Designing an antibody Fv against a DUF4160 domain-containing protein

The target, a DUF4160 domain-containing protein from Pseudomonadota (possibly one domain of it): MGTVLRIGGWRIMIYTNDHRPAHVHAVSPDGRAKILLNCPGGPIVAQEARGIDAPTLRHLMVAVDEHLQTLCQAWRTQHGDF

The starting antibody Fv: VH: QVQLQESGPGLVKPSETLSLTCTVSGFSVTDVNVHWVRQAPGKGLEWLGVIESEGRTNYNTPFTSRLTISVDTSKNQFSLKLSSVTAADTAVYYCARFRAADGSHWGQGTLVTVSS VL: EIVLTQSPDFQSVTPKEKVTITCRASQSVLADLHWYQQKPDQSPKLLIKHVDYLESGIPSRFSGSGSGTDFTLTINSLEAEDAATYYCQQTQSIQLTFGQGTKLEIK

Structure prediction before any mutation:
Amino acid sequence: MGTVLRIGGWRIMIYTNDHRPAHVHAVSPDGRAKILLNCPGGPIVAQEARGIDAPTLRHLMVAVDEHLQTLCQAWRTQHGDF
Amino acid sequence: QVQLQESGPGLVKPSETLSLTCTVSGFSVTDVNVHWVRQAPGKGLEWLGVIESEGRTNYNTPFTSRLTISVDTSKNQFSLKLSSVTAADTAVYYCARFRAADGSHWGQGTLVTVSS
Amino acid sequence: EIVLTQSPDFQSVTPKEKVTITCRASQSVLADLHWYQQKPDQSPKLLIKHVDYLESGIPSRFSGSGSGTDFTLTINSLEAEDAATYYCQQTQSIQLTFGQGTKLEIK
């Protein structure tokens, strides 16, 4: 599985060789974040953040959370359980 | 509309087991993570634990020997059992769903008094 | 365990004034810091998510700021209905924690 959705300049990705707990990678040319989904109901958690300033991370978290249902379904499709 | 409602006895004797249920509506119990939080009279909020939709639990460390959180999908209910209670366990008990995108949803809370 | 320490524990304030409440985490919580309001005999209500995003329906006089370990809830032009206890919450750790609470009273 590759890009599941885009939030501005960030690609939200689920990798084929990832495993539980359910998470996504937010990727841009300059930075990366790993966001735990806690599917199905959250709350989402910023586990790692590199090359992303605090205001951008906060906006990203809110936007990712708005798509939580879609992301959890994409994870289940790729990996089976959360 | 997502709603959570706690129920259970208001009075429990010391050394007995406190047993509460949380009835959910507006969603399936398999689609949420449910947290339990308590608040002693005049005190702050204390997180007790969470159950994930697939049945996995995580408990606040001091409670790991006494706390059991479970789900019954046929009844659309979550349960909390706290064994060997003392007066220190007197509190309002809440079940809650923490989903920041559409807000947190808390039950109304139920007071449990531990007294002889 | 991530300990959240709020300041002050209690504040008596005049309507229309600005109020500032702080929350300090014992280690970085990144963007996983949220604020709740609890009025007497009610369940807590989410005010601000992920540091600075207002929950739907929350008045714009509430705002949040901070990063890492130091966070602030601000009420610009306090209203009488804002008399309540306020809690910060971190979700960075699986062991969720709340701050000890800040009680606001209106003079």

The target site joins a loop, Asn38 to Ile44, a short strand, Val45 and Ala46, and a helical face bearing Arg58, Met61, Val62, Asp65 and Leu68. Binder residues are marked HC (heavy chain) or LC (light chain), and unmarked residues are the target's. Numbering is sequential along each chain. Every structure and effect on binding described here comes from computation, not experiment. Each round starts from the template, the best design so far.

1. What does HC Thr30Met do in CDR-H1? The modelled interaction gets much weaker. Threonine only grazes Pro40, and with methionine the binder cannot be placed reliably on the target. So light a contact does not explain so large a loss, and threonine stays.

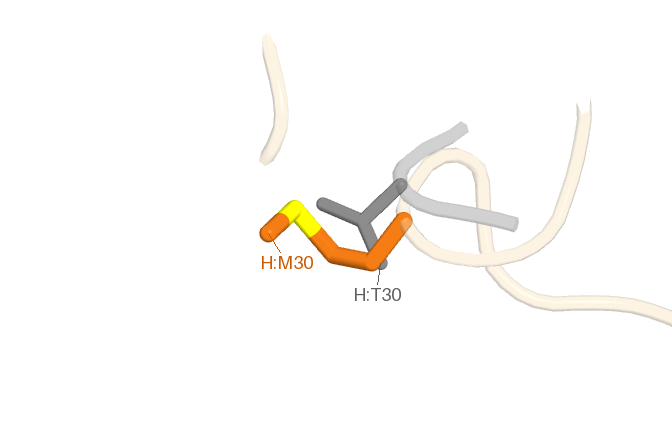
HC Thr30Met, with the old side chain gray and the new one orange; target residues, blue in close-ups, are too distant to appear here. Throughout, dashed lines are the polar contacts of just the one model drawn; the text follows the consensus of the predictions, so the two can differ.

2. How does LC Ile94Tyr fare in CDR-L3? The prediction is about level. Isoleucine has no lasting contact with the target, and the larger tyrosine merely brushes Asn38, apparently too little to matter. The template is unchanged.

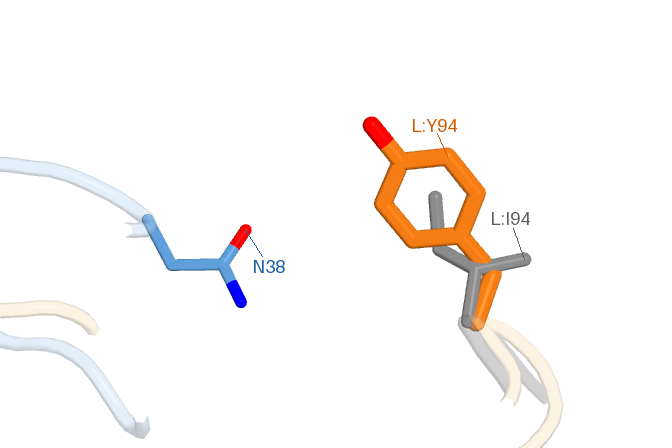
LC Ile94Tyr with target Asn38.

3. What follows from LC His50Asn in CDR-L2? It is expected to hurt binding and is dropped. Histidine rests against Met61 and Val62 on the helix, while the asparagine variant has no dependable pose. A smaller polar amide probably covers this hydrophobic patch less well than the ring.

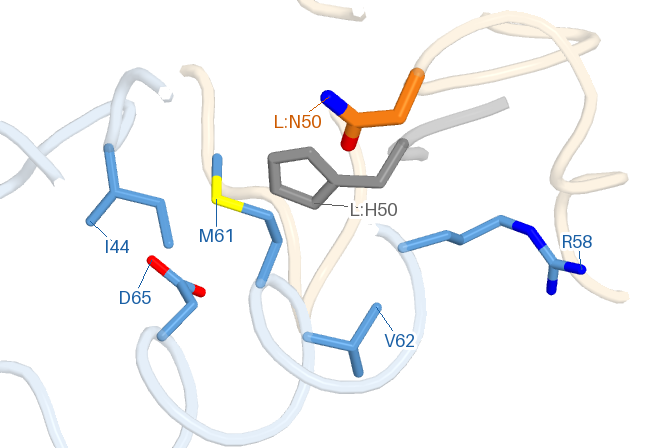
LC His50Asn with target Ile44, Arg58, Met61, Val62 and Asp65.

4. What happens with HC Glu52Tyr in CDR-H2? It comes out ahead in the prediction and becomes the template. Glutamate makes no consistent contact, whereas tyrosine lightly touches Asn38 and Cys39. Nearby, HC Glu54 no longer lies close to the similarly charged Asp81, so the gain may owe as much to reduced repulsion as to the ring itself.

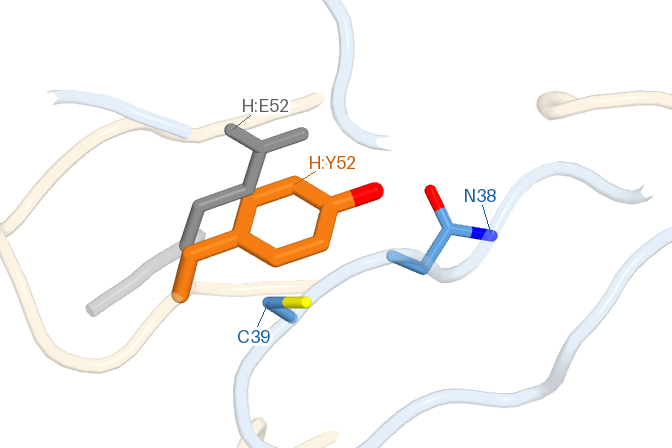
HC Glu52Tyr with target Asn38 and Cys39.

5. How do HC Ala100Tyr and HC Ser104Gly act together in CDR-H3? The modelled interaction gets much stronger, and both enter the template. Where alanine just reaches Asp65, tyrosine lies against Ile44, Met61, Val62 and Asp65. HC position 104 has no steady contact before or after. Elsewhere, HC Tyr52 meets Pro40, HC Arg56 hydrogen-bonds to the Cys39 backbone and LC Tyr53 meets Arg58, while LC Leu30 and LC Ala31 lose their packing. An aromatic ring covering a largely hydrophobic patch is the likeliest explanation, but neither substitution is tested alone.

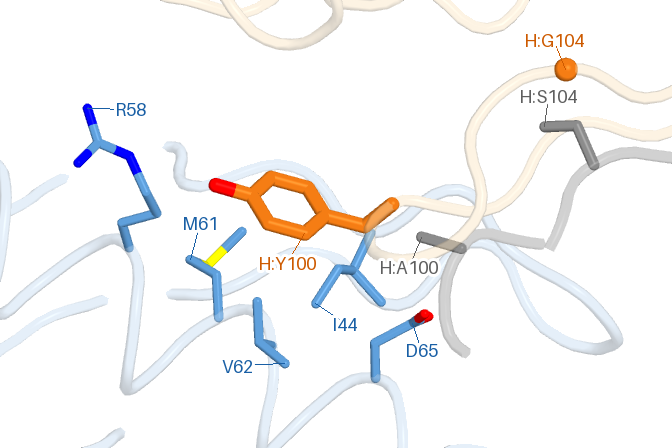
HC Ala100Tyr and HC Ser104Gly with target Ile44, Arg58, Met61, Val62 and Asp65.

6. What is the effect of HC Asn33Glu in CDR-H1? By the model, the design is far less likely to bind, so the template stands. Both side chains sit against Gly41, but asparagine's hydrogen bond to the Gly42 backbone is lost, plausibly because a carboxylate cannot donate one as an amide can. New loop contacts from HC Tyr52 and HC Glu54 do not make up the difference.

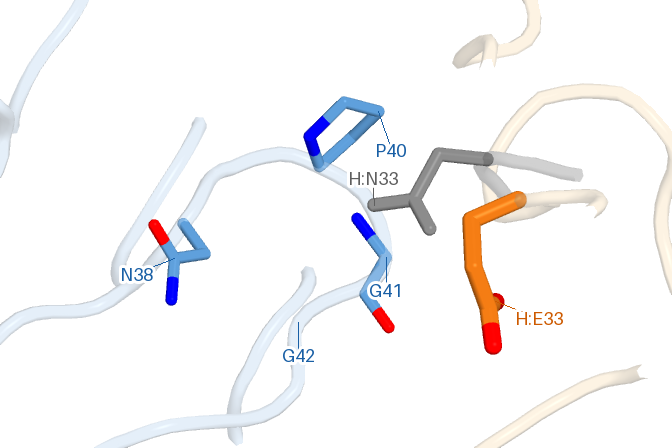
HC Asn33Glu with target Asn38, Pro40, Gly41 and Gly42.

7. What about HC Val32Tyr with HC Asn33Met, both in CDR-H1? The pair falls far behind in the prediction and is discarded. Valine skims Pro40 and Gly41, and tyrosine skims only Gly41. Methionine lies loosely by Gly41, Gly42 and Pro43, without asparagine's hydrogen bond. That loss may be the cause, even though LC Gln92 gains a bond to the Ala46 backbone, but the two substitutions cannot be separated.

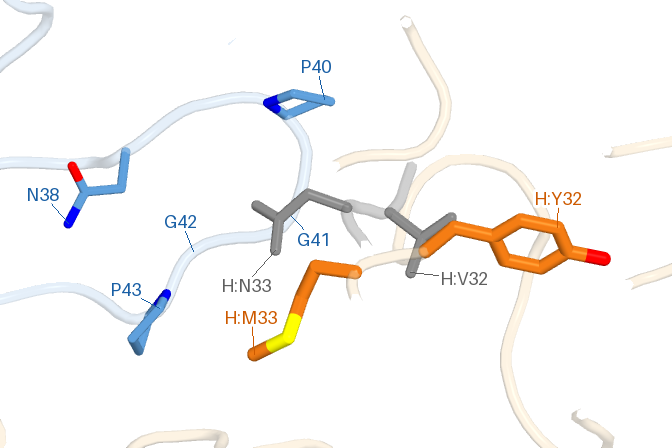
HC Val32Tyr and HC Asn33Met with target Asn38 and Pro40 to Pro43.

8. How does HC Asn33Arg compare with the template? Predicted binding is much weaker, and asparagine stays. Its close fit to Gly41 and Gly42 gives way to a complex too uncertain to interpret. Arginine can donate hydrogen bonds, so the replacements tried here suggest that the loop suits a side chain that is also short and neutral.

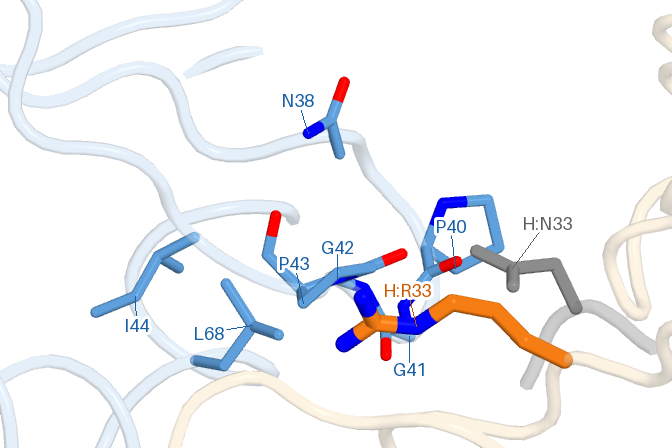
HC Asn33Arg, overlaid on the template's pose, with target residues including Asn38, Gly41 and Gly42.

9. What do HC Phe98Leu and HC Ala101Asp do in CDR-H3? They are expected to hurt badly, and neither is kept. In the template, phenylalanine presses on Pro43, while alanine sits against Asp65 and hydrogen-bonds to it through its backbone. The variant has no reliable placement. Losing the ring against proline and putting a negative charge beside Asp65 could each contribute.

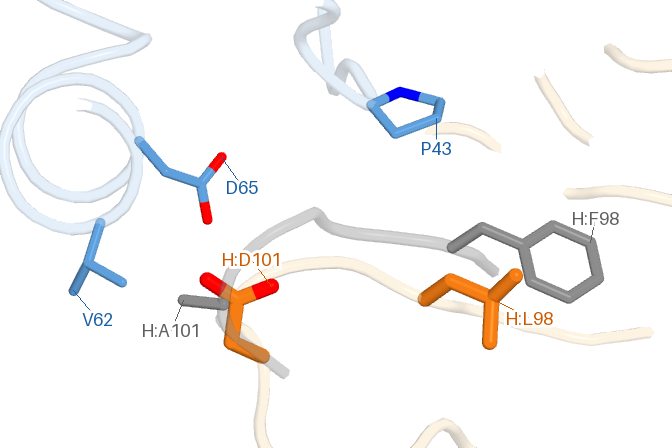
HC Phe98Leu and HC Ala101Asp, overlaid on the template's pose, with target Pro43, Val62 and Asp65.

10. Where does HC Ser53Gly in CDR-H2 leave the design? It is more likely to bind, by the model, and becomes the template. Serine and glycine both just touch Pro40, so the contacts do not explain the gain. Glycine may let the CDR adopt a more comfortable backbone shape.

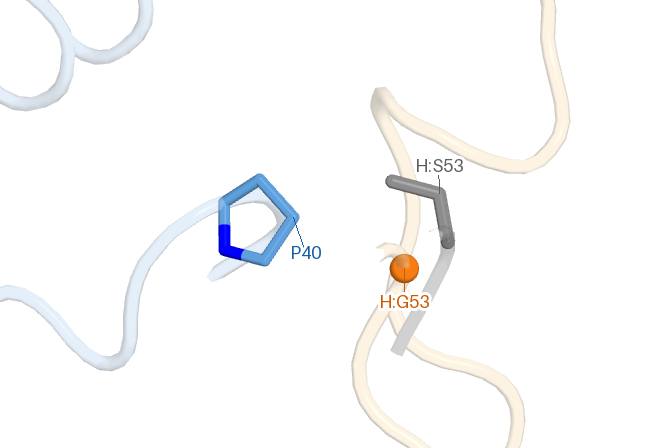
HC Ser53Gly with target Pro40.

11. What comes of HC Arg99Gly in CDR-H3? The modelled interaction weakens sharply, and arginine is retained. It forms a salt bridge with Asp65, hydrogen-bonds to that residue's backbone and leans on Leu68. Glycine only grazes Pro43, and HC Phe98 loses its packing there too. Arginine thus appears to anchor the CDR to the helix.

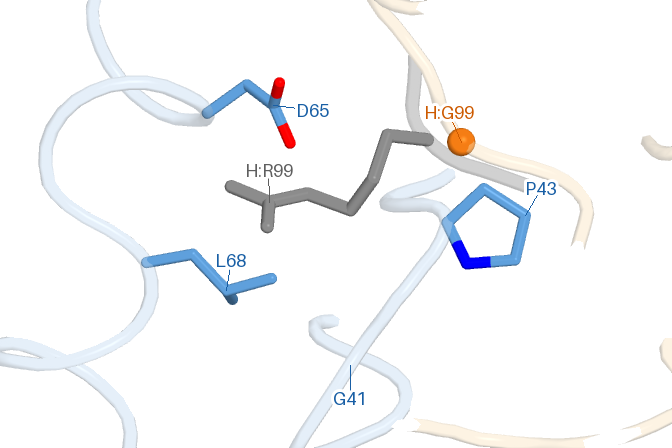
HC Arg99Gly with target Gly41, Pro43, Asp65 and Leu68.

12. How does HC Glu54Trp fare in CDR-H2? Predicted binding hardly changes, and the template stands. Glutamate brushes Cys39, Pro40 and Phe82, while tryptophan hydrogen-bonds to the Cys39 backbone and packs against the other two. HC Tyr52 also settles against Asn38. However, HC Asn33 and HC Arg56 lose their bonds to the backbones of Gly41 and Cys39 respectively, so gains and losses may cancel.

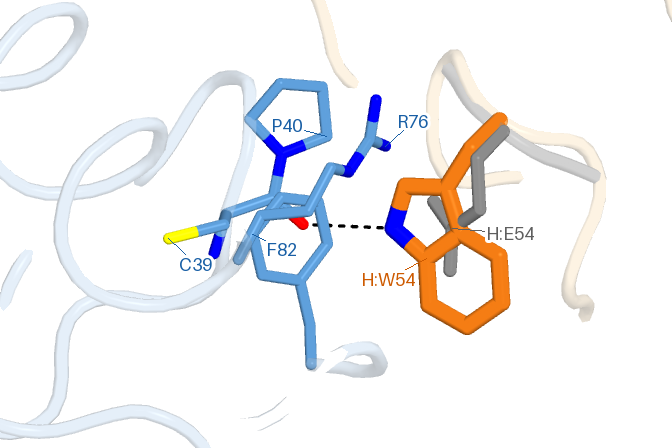
HC Glu54Trp with target Cys39, Pro40, Arg76 and Phe82.

13. What does LC Tyr53Glu do in CDR-L2? It comes out about even in the prediction and is not adopted. In this template, tyrosine makes only slight contact with Arg58. Glutamate packs against it, but no salt bridge appears despite the opposite charges, which may be why little changes.

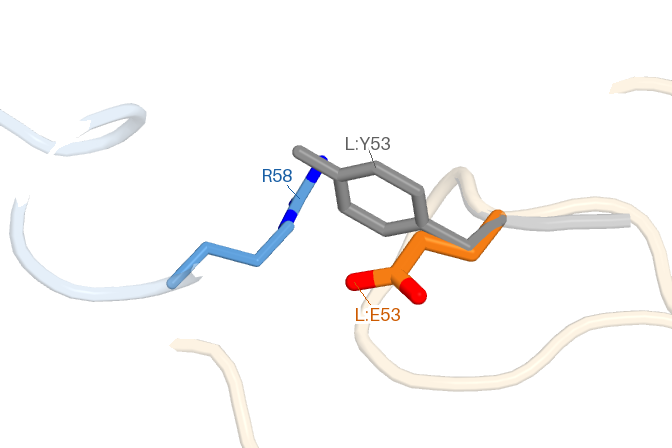
LC Tyr53Glu with target Arg58.

14. What happens with HC Tyr100Pro in CDR-H3? The model makes binding far less likely, so tyrosine stays. Its broad contact with Ile44, Met61, Val62 and Asp65 shrinks to a light touch on Pro43 and Asp65, and HC Asn33 loses its bond to Gly41. Added packing elsewhere, including HC Ala101 on Glu66, does not compensate. This supports a role for the ring, though proline may also distort the CDR's backbone.

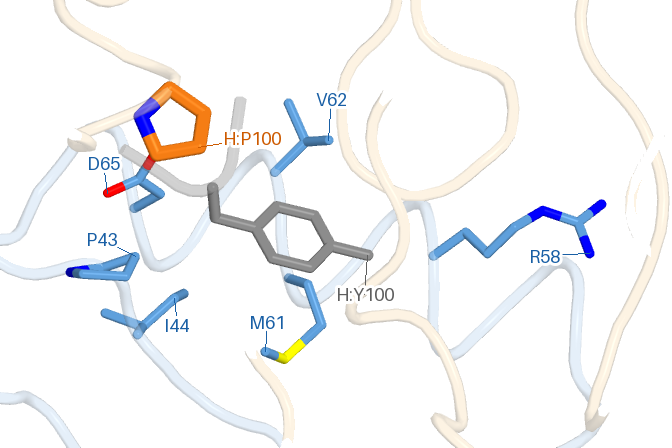
HC Tyr100Pro with target residues including Ile44, Met61, Val62 and Asp65.

15. How do HC Val32Lys in CDR-H1 and LC Ile94Leu in CDR-L3 fare together? They come out far behind in the prediction and are dropped. Lysine keeps valine's faint contact with Pro40 but not Gly41. Leucine trades isoleucine's light contacts with Asn38, Gly42 and Pro43 for packing against Leu36, and HC Arg99 comes away from Leu68. Since LC position 94 tolerates tyrosine in round 2, lysine is the likelier cause, but this remains an inference.

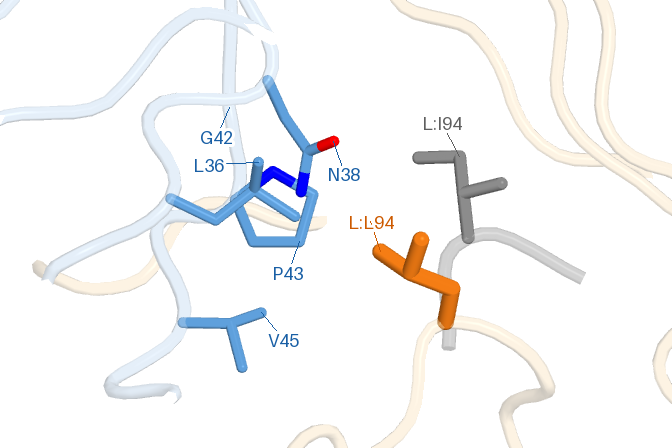
LC Ile94Leu with target Leu36, Asn38, Gly42, Pro43 and Val45.

The best design overall carries HC Glu52Tyr, HC Ser53Gly, HC Ala100Tyr and HC Ser104Gly. It is far ahead of the start in the prediction, and its interface is modelled with confidence.

Its sequence: VH: QVQLQESGPGLVKPSETLSLTCTVSGFSVTDVNVHWVRQAPGKGLEWLGVIYGEGRTNYNTPFTSRLTISVDTSKNQFSLKLSSVTAADTAVYYCARFRYADGGHWGQGTLVTVSS VL: EIVLTQSPDFQSVTPKEKVTITCRASQSVLADLHWYQQKPDQSPKLLIKHVDYLESGIPSRFSGSGSGTDFTLTINSLEAEDAATYYCQQTQSIQLTFGQGTKLEIK

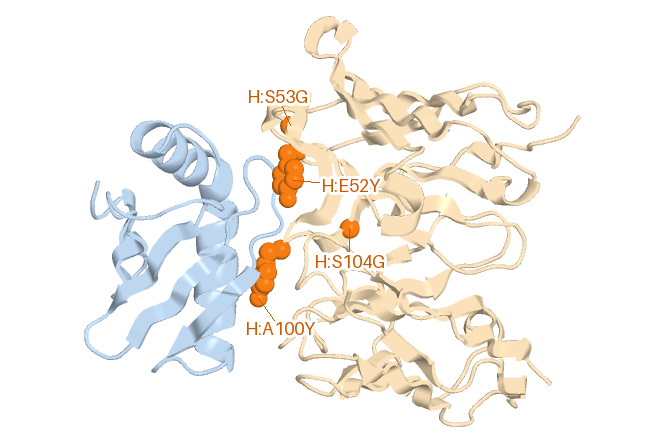
The final complex, with the target pale blue, the binder pale orange and side chains that differ from the start as orange spheres.

What does this target want from a binder? The predictions favor a heavy chain that holds both the loop and the helix. At the loop, they favor a short, neutral amide, HC Asn33, bonding to the backbone of Asn38, Gly41 and Gly42. HC Arg56 bonds to the Cys39 backbone and HC Phe98 covers Pro43, though neither is tested alone. At the helix, they favor positive HC Arg99 paired with Asp65, aromatic HC Tyr100 across Ile44, Met61 and Val62, and probably a small, uncharged residue at HC position 101. In CDR-H2, they prefer tyrosine to glutamate at position 52 and glycine to serine at 53.

The predictions argue against long or charged side chains at HC position 33, glycine at HC 99, proline at HC 100, methionine at HC 30 and asparagine at LC 50. Larger residues at HC 32 and an acid beside Asp65 are suspect, on the evidence of paired substitutions only. Extra contacts at HC 54, LC 53 or LC 94 bring no clear predicted gain.